The target is the phage gp6-like head-tail connector protein from Kosakonia.

Target sequence: MKVNLTDTAPEHTAAEKVPATELEALAAQLPIAEFPVVIHDNRQRVSLAAEALWLFAQRTGMAEDGEPVGSVIVDFMASMMHLCHQVGIISPAGNGLPELLRVAEFHFDAEEEDDF

Starting antibody Fv, numbered sequentially along each chain: VH: DVQLQESGPSLVKPSQTLSLTCSVTGDSISYSPWSWIRKFPGNRLEYMGFVISTDKTRYNPSLKSRISITRDTSKNQYYLDLNSVTTEDTATYYCANILLTYWGQGTLVTVSA VL: DIVLTQSPATLSVTPGNSVSLSCRASQSVDNYLHWYQQKSHESPRLLIKYASTLVSGIPSRFSGSGSGTDFTLSINSVETEDFGMYFCQQDKSKHLTFGGGTKLEIK

A model of the two together, with the target as the first chain:
Amino acid sequence: MKVNLTDTAPEHTAAEKVPATELEALAAQLPIAEFPVVIHDNRQRVSLAAEALWLFAQRTGMAEDGEPVGSVIVDFMASMMHLCHQVGIISPAGNGLPELLRVAEFHFDAEEEDDF
Amino acid sequence: DVQLQESGPSLVKPSQTLSLTCSVTGDSISYSPWSWIRKFPGNRLEYMGFVISTDKTRYNPSLKSRISITRDTSKNQYYLDLNSVTTEDTATYYCANILLTYWGQGTLVTVSA
Amino acid sequence: DIVLTQSPATLSVTPGNSVSLSCRASQSVDNYLHWYQQKSHESPRLLIKYASTLVSGIPSRFSGSGSGTDFTLSINSVETEDFGMYFCQQDKSKHLTFGGGTKLEIK
Repeated sequence: MKVNLTDTAPEHTAAEKVPATELEALAAQLPIAEFPVVIHDNRQRVSLAAEALWLFAQRTGMAEDGEPVGSVIVDFMASMMHLCHQVGIISPAGNGLPELLRVAEFHFDAEEEDDF
Repeated sequence: DVQLQESGPSLVKPSQTLSLTCSVTGDSISYSPWSWIRKFPGNRLEYMGFVISTDKTRYNPSLKSRISITRDTSKNQYYLDLNSVTTEDTATYYCANILLTYWGQGTLVTVSA
Repeated sequence: DIVLTQSPATLSVTPGNSVSLSCRASQSVDNYLHWYQQKSHESPRLLIKYASTLVSGIPSRFSGSGSGTDFTLSINSVETEDFGMYFCQQDKSKHLTFGGGTKLEIK
């Protein structure tokens, strides 16, 4: 029996293993005819986020280039920082997105209680 | 300018429900989370909990069976209900935004027979 | 719960001298540690956010340092308006907690 050190590769590189096409699959779970979507659970929140990110991945060419989900998210977040700057959502540190993300963490925490 | 104002009774009897209102001006409560905090005699601060845009809440575990935080977005107000109070619930109650950058002036509630 | 321990409980100082107030967390809060001042009959006022970022409008004699578990609020050349209570607060956990406070009083 051989021990192969590559079999112990870090388990925290999951973002590099998930192709952006997973966004399309997750987005497809939304009911197409409903505007606005009535959100009942976290599955729908994930599907709505995936829908927006998949559109971004398609329009930027990252979907065609085979980029992983993590790369799509990072580029989208950078674009949101530019958007925040453009529309005047700023802070003493310069850009307002980091504090908006802090507020989002409270939403996430309260919504996680519904997970089961 | 965001301003918060607590209102409600200053005296509540033991075993009753303490009910407070926070009125918010200068911002809409509809899309962001809002908090209640209290300060006991002796200057100890306790975070009580928050409510988010979908009316979901997180409560301090020590209060979980007794506390309810609710909203009325048409009045731009949110509320604290604390059931079954004892003299140990005597405190100054504050409303605040989630990042605790804006606070109301505080309202002293005394629980006494 | 993340317990924040502030020391000393009371700090007496002559105006013009400098002071440092300590806040120690029972586990790492990274830089999610904030400092408040509360004077008699007033609401808490945020002084320092994220361990070291001075809030707009707060005098530059206030500064914060530290990360992880050990944090310090420094007041350079204390003025008479600075007397009151000082609290640290963490929001690394969404179960927010406060320190027990330090009373800054005139010597």

All structures and binding effects here are computed estimates that still need testing by experiment.

The first candidate changes heavy phenylalanine 50 to proline, light tyrosine 50 to isoleucine and light aspartate 91 to serine. It is predicted to bind far worse than the starting design, our initial reference. Originally, heavy Phe50 rests against target Phe106 and Ala110, light Tyr50 hydrogen-bonds to target Glu99, and light Asp91 forms a salt bridge with target Arg102. The candidate cannot be placed reliably, so its contacts are unknown.

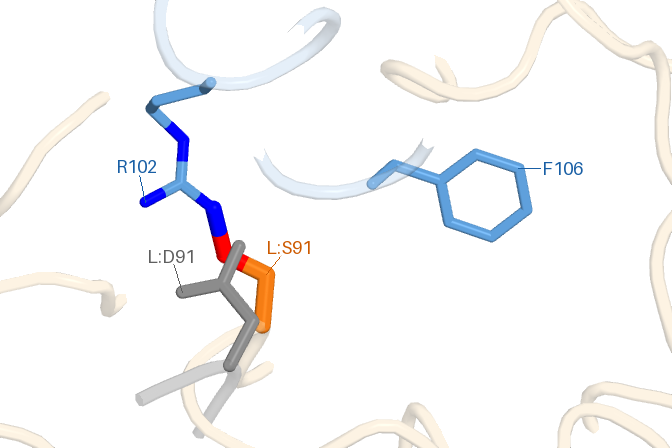
Light aspartate 91 to serine near target Arg102 and Phe106, with the old side chain gray, the new one orange and target residues blue. The close-ups each come from a single predicted structure, whose polar contacts are dashed; a bond that most other predictions lack is treated as absent in the text.

Changing heavy proline 33 to glutamine and heavy isoleucine 52 to serine gives much worse predicted binding. The glutamine hydrogen-bonds to target His107 but leaves Val103, while the serine loses isoleucine's hold on target His107, Ala110 and Glu111. The polar bond probably cannot repay the lost packing.

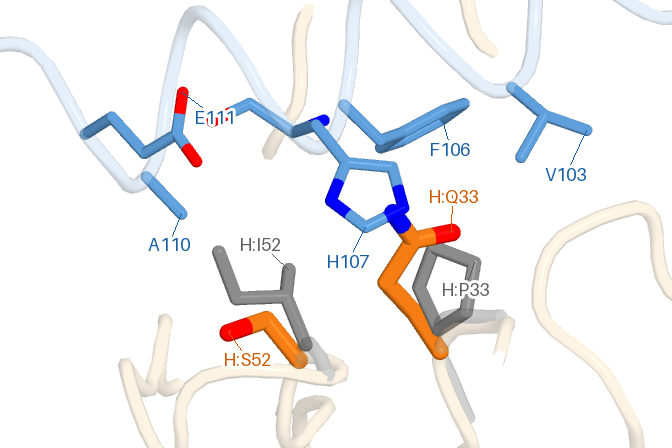
Heavy proline 33 to glutamine and isoleucine 52 to serine, with target Val103, His107 and Ala110.

With heavy arginine 58 to lysine and light tyrosine 50 to threonine, the antibody is predicted to bind better. Lysine keeps the salt bridge to target Asp109 but gives up the one to Glu113. Threonine trades the bond to target Glu99 for packing against Arg102. Nearby, light Tyr32 gains a hydrogen bond to target Glu105, and light Lys94 no longer sits near the like-charged target Arg102, which may explain the gain. This candidate becomes the reference.

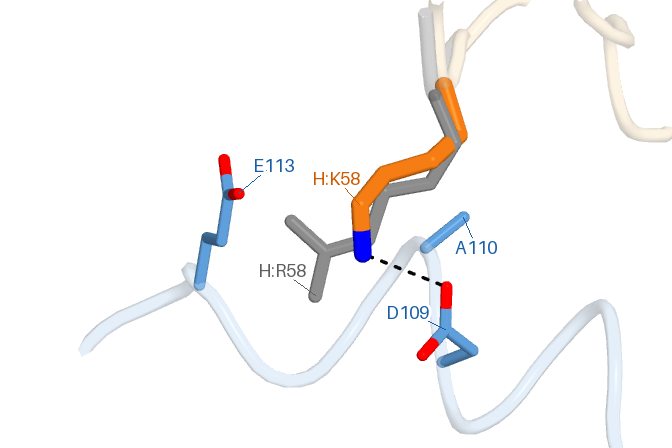
Heavy arginine 58 to lysine, with target Asp109, Ala110 and Glu113.

A candidate combining heavy leucine 99 to arginine, light tyrosine 32 to histidine and light aspartate 91 to alanine is predicted to bind far worse. No dependable complex emerges. Heavy Leu99 lies against target Arg102 and Val103, so adding positive charge there while removing Arg102's acidic partner plausibly causes repulsion.

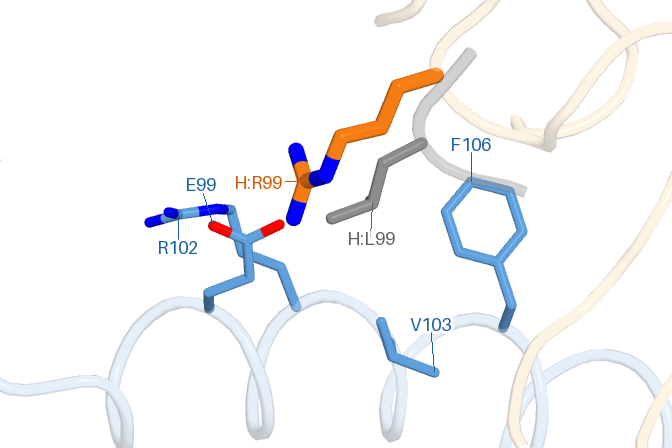
Heavy leucine 99 to arginine, with target Arg102 and Val103.

Next come heavy isoleucine 52 to valine, light threonine 50 to tyrosine and light threonine 53 to glutamine. Predicted binding is worse. The shorter valine no longer reaches target Glu111, the tyrosine and glutamine only graze the target, and light Tyr32 loses its bond to target Glu105.

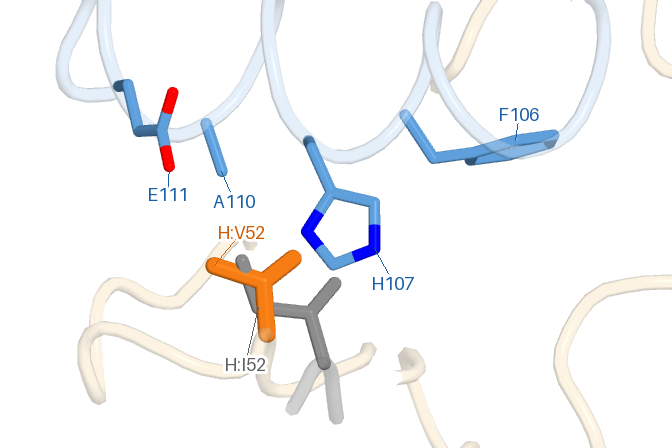
Heavy isoleucine 52 to valine, with target His107, Ala110 and Glu111.

Heavy proline 33 to serine, paired with light leucine 96 to tyrosine, makes predicted binding much worse. Like glutamine earlier, serine bonds to target His107 but abandons Val103, and heavy Ile52 slips off target Ala110 and Glu111. The tyrosine simply meets target Phe106, as leucine does.

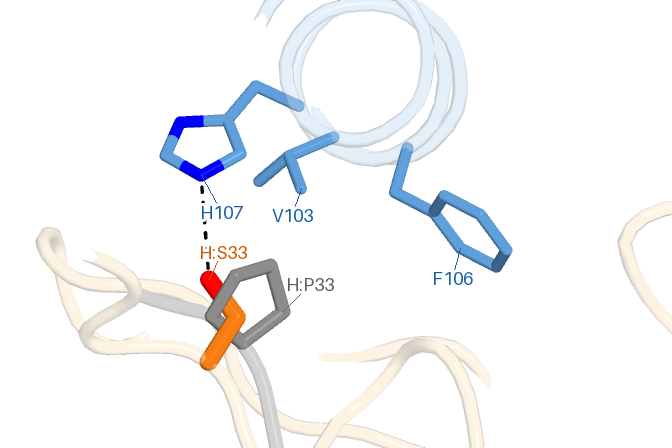
Heavy proline 33 to serine, with target Val103 and His107.

The candidate with heavy leucine 99 to isoleucine and light lysine 94 to isoleucine is predicted to bind far worse. Branched closer to the backbone, heavy Ile99 loses target Arg102 and only brushes Val103. Light Ile94 still touches target Phe106 and Asp109 but cannot form lysine's salt bridge to Glu105, which also loses light Tyr32.

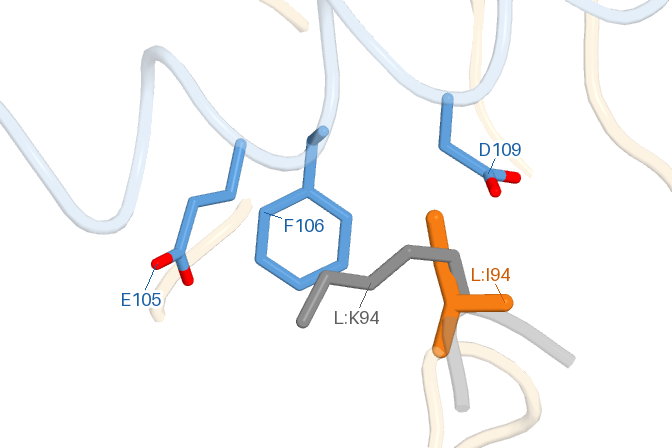
Light lysine 94 to isoleucine, with target Glu105, Phe106 and Asp109.

After editing heavy phenylalanine 50 to glutamate and light histidine 34 to phenylalanine, the prediction is for far worse binding. The modelled placement is unreliable, so only the old contacts offer clues. Glutamate would put charge against nonpolar target Phe106 and Ala110, and phenylalanine cannot replace the hydrogen bond from light His34 to target Arg102.

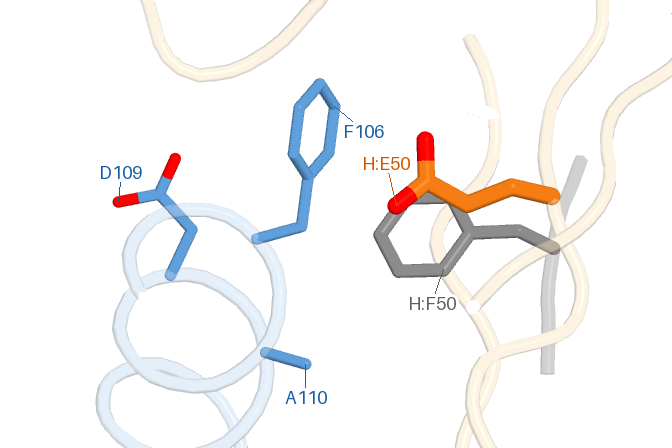
Heavy phenylalanine 50 to glutamate, with target Phe106, Asp109 and Ala110.

Now take heavy isoleucine 98 to tryptophan with light aspartate 91 to alanine. This candidate is predicted to bind much worse. The large ring adds target Glu99 and Arg102 to its neighbours, but the salt bridge from light Asp91 disappears. The antibody also shifts, bringing heavy Lys56 near the positive target Arg45.

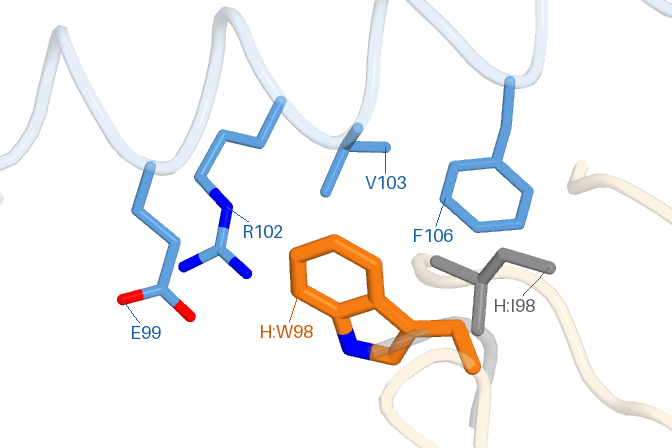
Heavy isoleucine 98 to tryptophan, with target Glu99, Arg102, Val103 and Phe106.

Heavy isoleucine 98 to asparagine and light threonine 50 to tyrosine together worsen predicted binding. Asparagine keeps target Phe106 but loses Val103, and tyrosine still meets target Arg102. That arginine gains a bond to light Tyr32 but loses light His34 and Asp91, possibly a poor exchange.

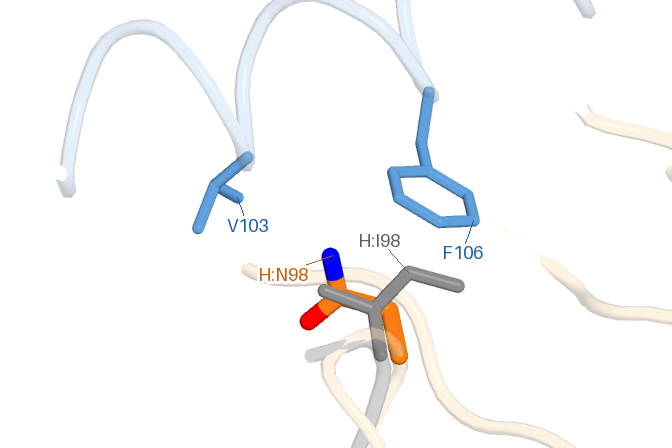
Heavy isoleucine 98 to asparagine, with target Val103 and Phe106.

With heavy proline 33 to arginine and heavy leucine 99 to valine, the antibody is predicted to bind worse. Arginine preserves proline's contacts and hydrogen-bonds to target His107, yet heavy Ile52 loses target Ala110 and Glu111. The smaller valine falls short of target Val103.

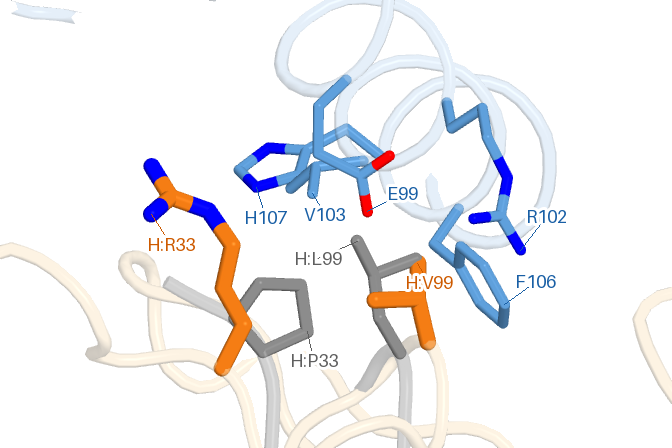
Heavy leucine 99 to valine and proline 33 to arginine, with target Arg102, Val103 and His107.

Another candidate carries heavy serine 53 to threonine, heavy isoleucine 98 to valine and light serine 56 to valine. It is predicted to bind better. Threonine, with its extra methyl group, settles against target His107, which serine only skims. Heavy Val98 keeps target Phe106 while releasing Val103, and light Val56 offers target Pro92 a more hydrophobic partner. Better nonpolar fit may be responsible, though no edit can be credited alone. All three pass into the new reference.

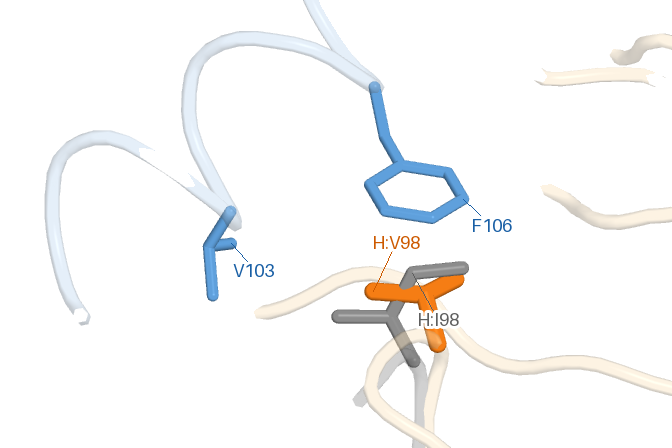
Heavy isoleucine 98 to valine, with target Val103 and Phe106.

Returning heavy lysine 58 to arginine while changing light aspartate 91 to threonine leaves predicted binding worse. Arginine regains a hydrogen bond to the backbone of target Asp109 and packing against Ala110. However, target Arg102 loses light Asp91 and His34 and now lies near the positive light Lys49, which probably outweighs those gains.

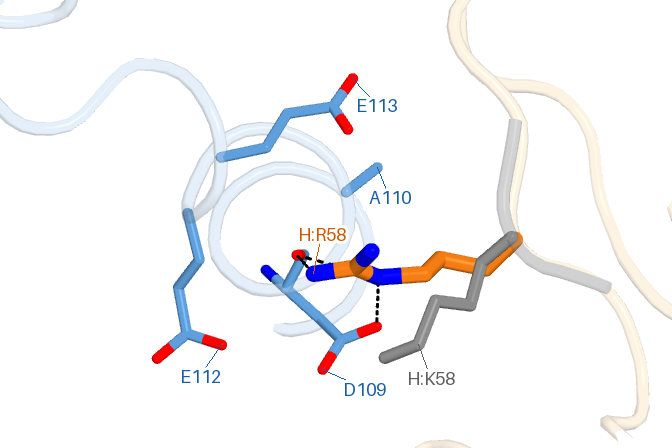
Heavy lysine 58 to arginine, with target Asp109 and Ala110.

For heavy leucine 99 to alanine plus light leucine 96 to phenylalanine, predicted binding is far worse. Alanine appears too short to reach target Arg102 and Val103, and the phenylalanine finds no partner beyond target Phe106. Light Tyr32 also lets go of target Glu105.

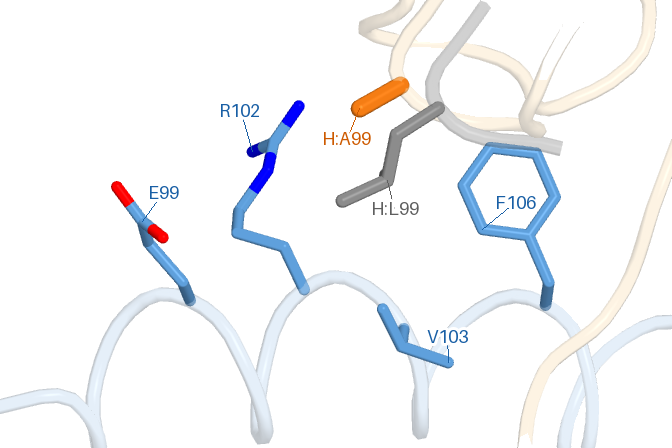
Heavy leucine 99 to alanine, with target Arg102 and Val103.

Heavy threonine 53 to isoleucine, heavy leucine 99 to valine and light leucine 96 to aspartate yield a candidate predicted to bind much worse. Isoleucine maintains contact with target His107, but valine again misses target Val103. The aspartate scarcely reaches target Phe106, whose ring is likely a poor neighbour for negative charge.

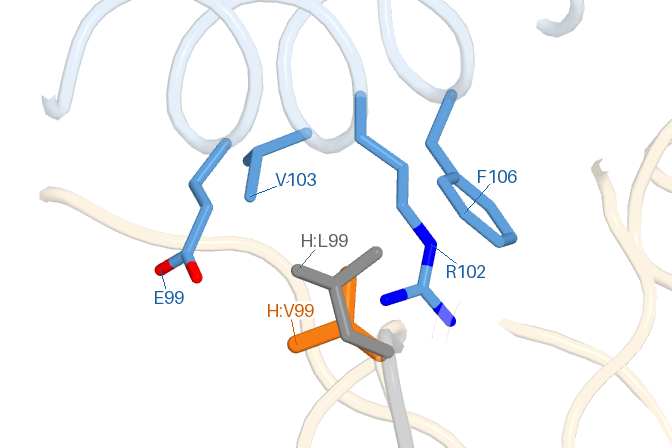
Heavy leucine 99 to valine, with target Arg102 and Val103.

Consider heavy phenylalanine 50 to isoleucine, heavy leucine 99 to isoleucine and light aspartate 91 to serine. The result is predicted to bind far worse. Both heavy positions stay hydrophobic, yet they lose target Ala110 and Val103 respectively, suggesting that shape matters. Neutral serine cannot sustain the salt bridge to target Arg102.

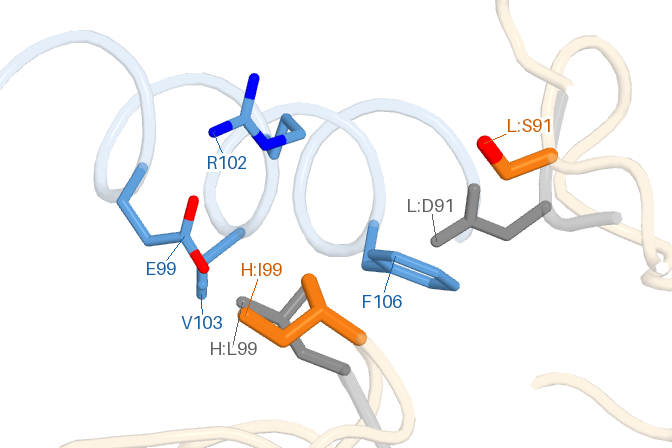
Heavy leucine 99 to isoleucine and light aspartate 91 to serine, with target Arg102, Val103 and Phe106.

Editing heavy lysine 56 to tyrosine and heavy leucine 99 to phenylalanine makes predicted binding much worse. Tyrosine hydrogen-bonds to target Asp114 and the Ala110 backbone, and phenylalanine adds target Phe106, so their own contacts do not explain the result. The cost may lie in a shift of the antibody, which takes heavy Phe50 and Ile52 off target Ala110.

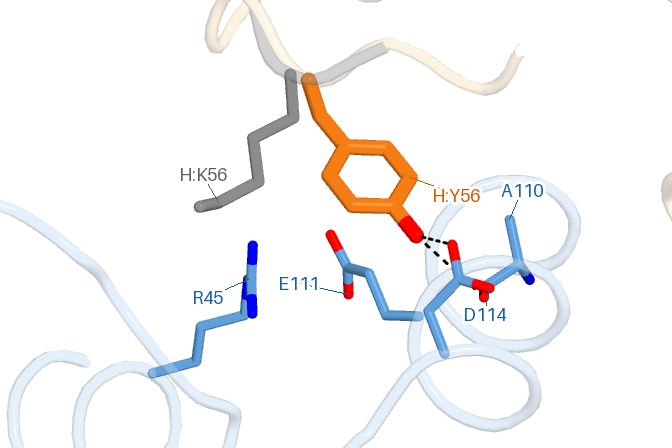
Heavy lysine 56 to tyrosine, with target Ala110, Glu111 and Asp114 and the old binder overlaid on the new pose.

A candidate with heavy leucine 99 to glutamate, light valine 56 to leucine and light leucine 96 to lysine is predicted to bind far worse. The glutamate touches target Val103 without pairing with Arg102, and light Leu56 loses target Pro92. Light Lys96 forms a salt bridge to target Asp109, but heavy Lys58 loses its own. Placing charges against nonpolar surface probably adds a penalty.

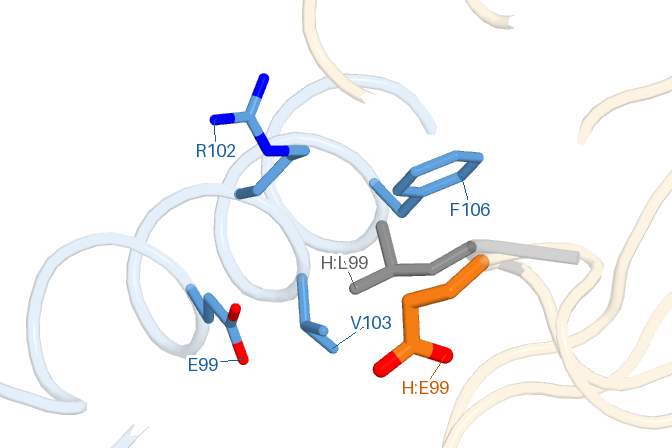
Heavy leucine 99 to glutamate, with target Glu99, Arg102 and Val103.

The best design overall is the reference carrying heavy Thr53, Lys58 and Val98 with light Thr50 and Val56. It is predicted to bind better than the start, with moderate confidence in its modelled interface.

Final sequence: VH: DVQLQESGPSLVKPSQTLSLTCSVTGDSISYSPWSWIRKFPGNRLEYMGFVITTDKTKYNPSLKSRISITRDTSKNQYYLDLNSVTTEDTATYYCANVLLTYWGQGTLVTVSA VL: DIVLTQSPATLSVTPGNSVSLSCRASQSVDNYLHWYQQKSHESPRLLIKTASTLVVGIPSRFSGSGSGTDFTLSINSVETEDFGMYFCQQDKSKHLTFGGGTKLEIK

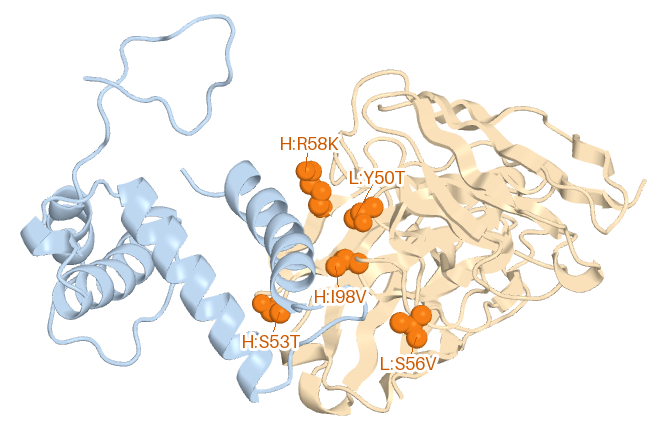
The final complex, with the target pale blue, the binder pale orange and side chains that differ from the start as orange spheres.

Because edits always come in groups, the target's preferences at single positions are inferences. The predictions favor closely fitted nonpolar side chains against target Val103, Phe106, His107 and Ala110: heavy Pro33, Phe50, Ile52, Val98 and Leu99, together with light Leu96. Compact residues complete the fit, with heavy Thr53 on target His107, light Thr50 on target Arg102 and light Val56 on target Pro92.

Around this patch they favor complementary charges and hydrogen bonds: light Asp91 and His34 for target Arg102, light Lys94 and Tyr32 for target Glu105, light Lys49 for target Glu99, and heavy Lys58 for target Asp109. They disfavor removing the acid at light 91, replacing the leucine at heavy 99 or light 96 even with another hydrophobic residue, and adding charge to the nonpolar patch. Bulk that shifts the antibody is also disfavored, as are hydrogen bonds bought at the expense of existing packing.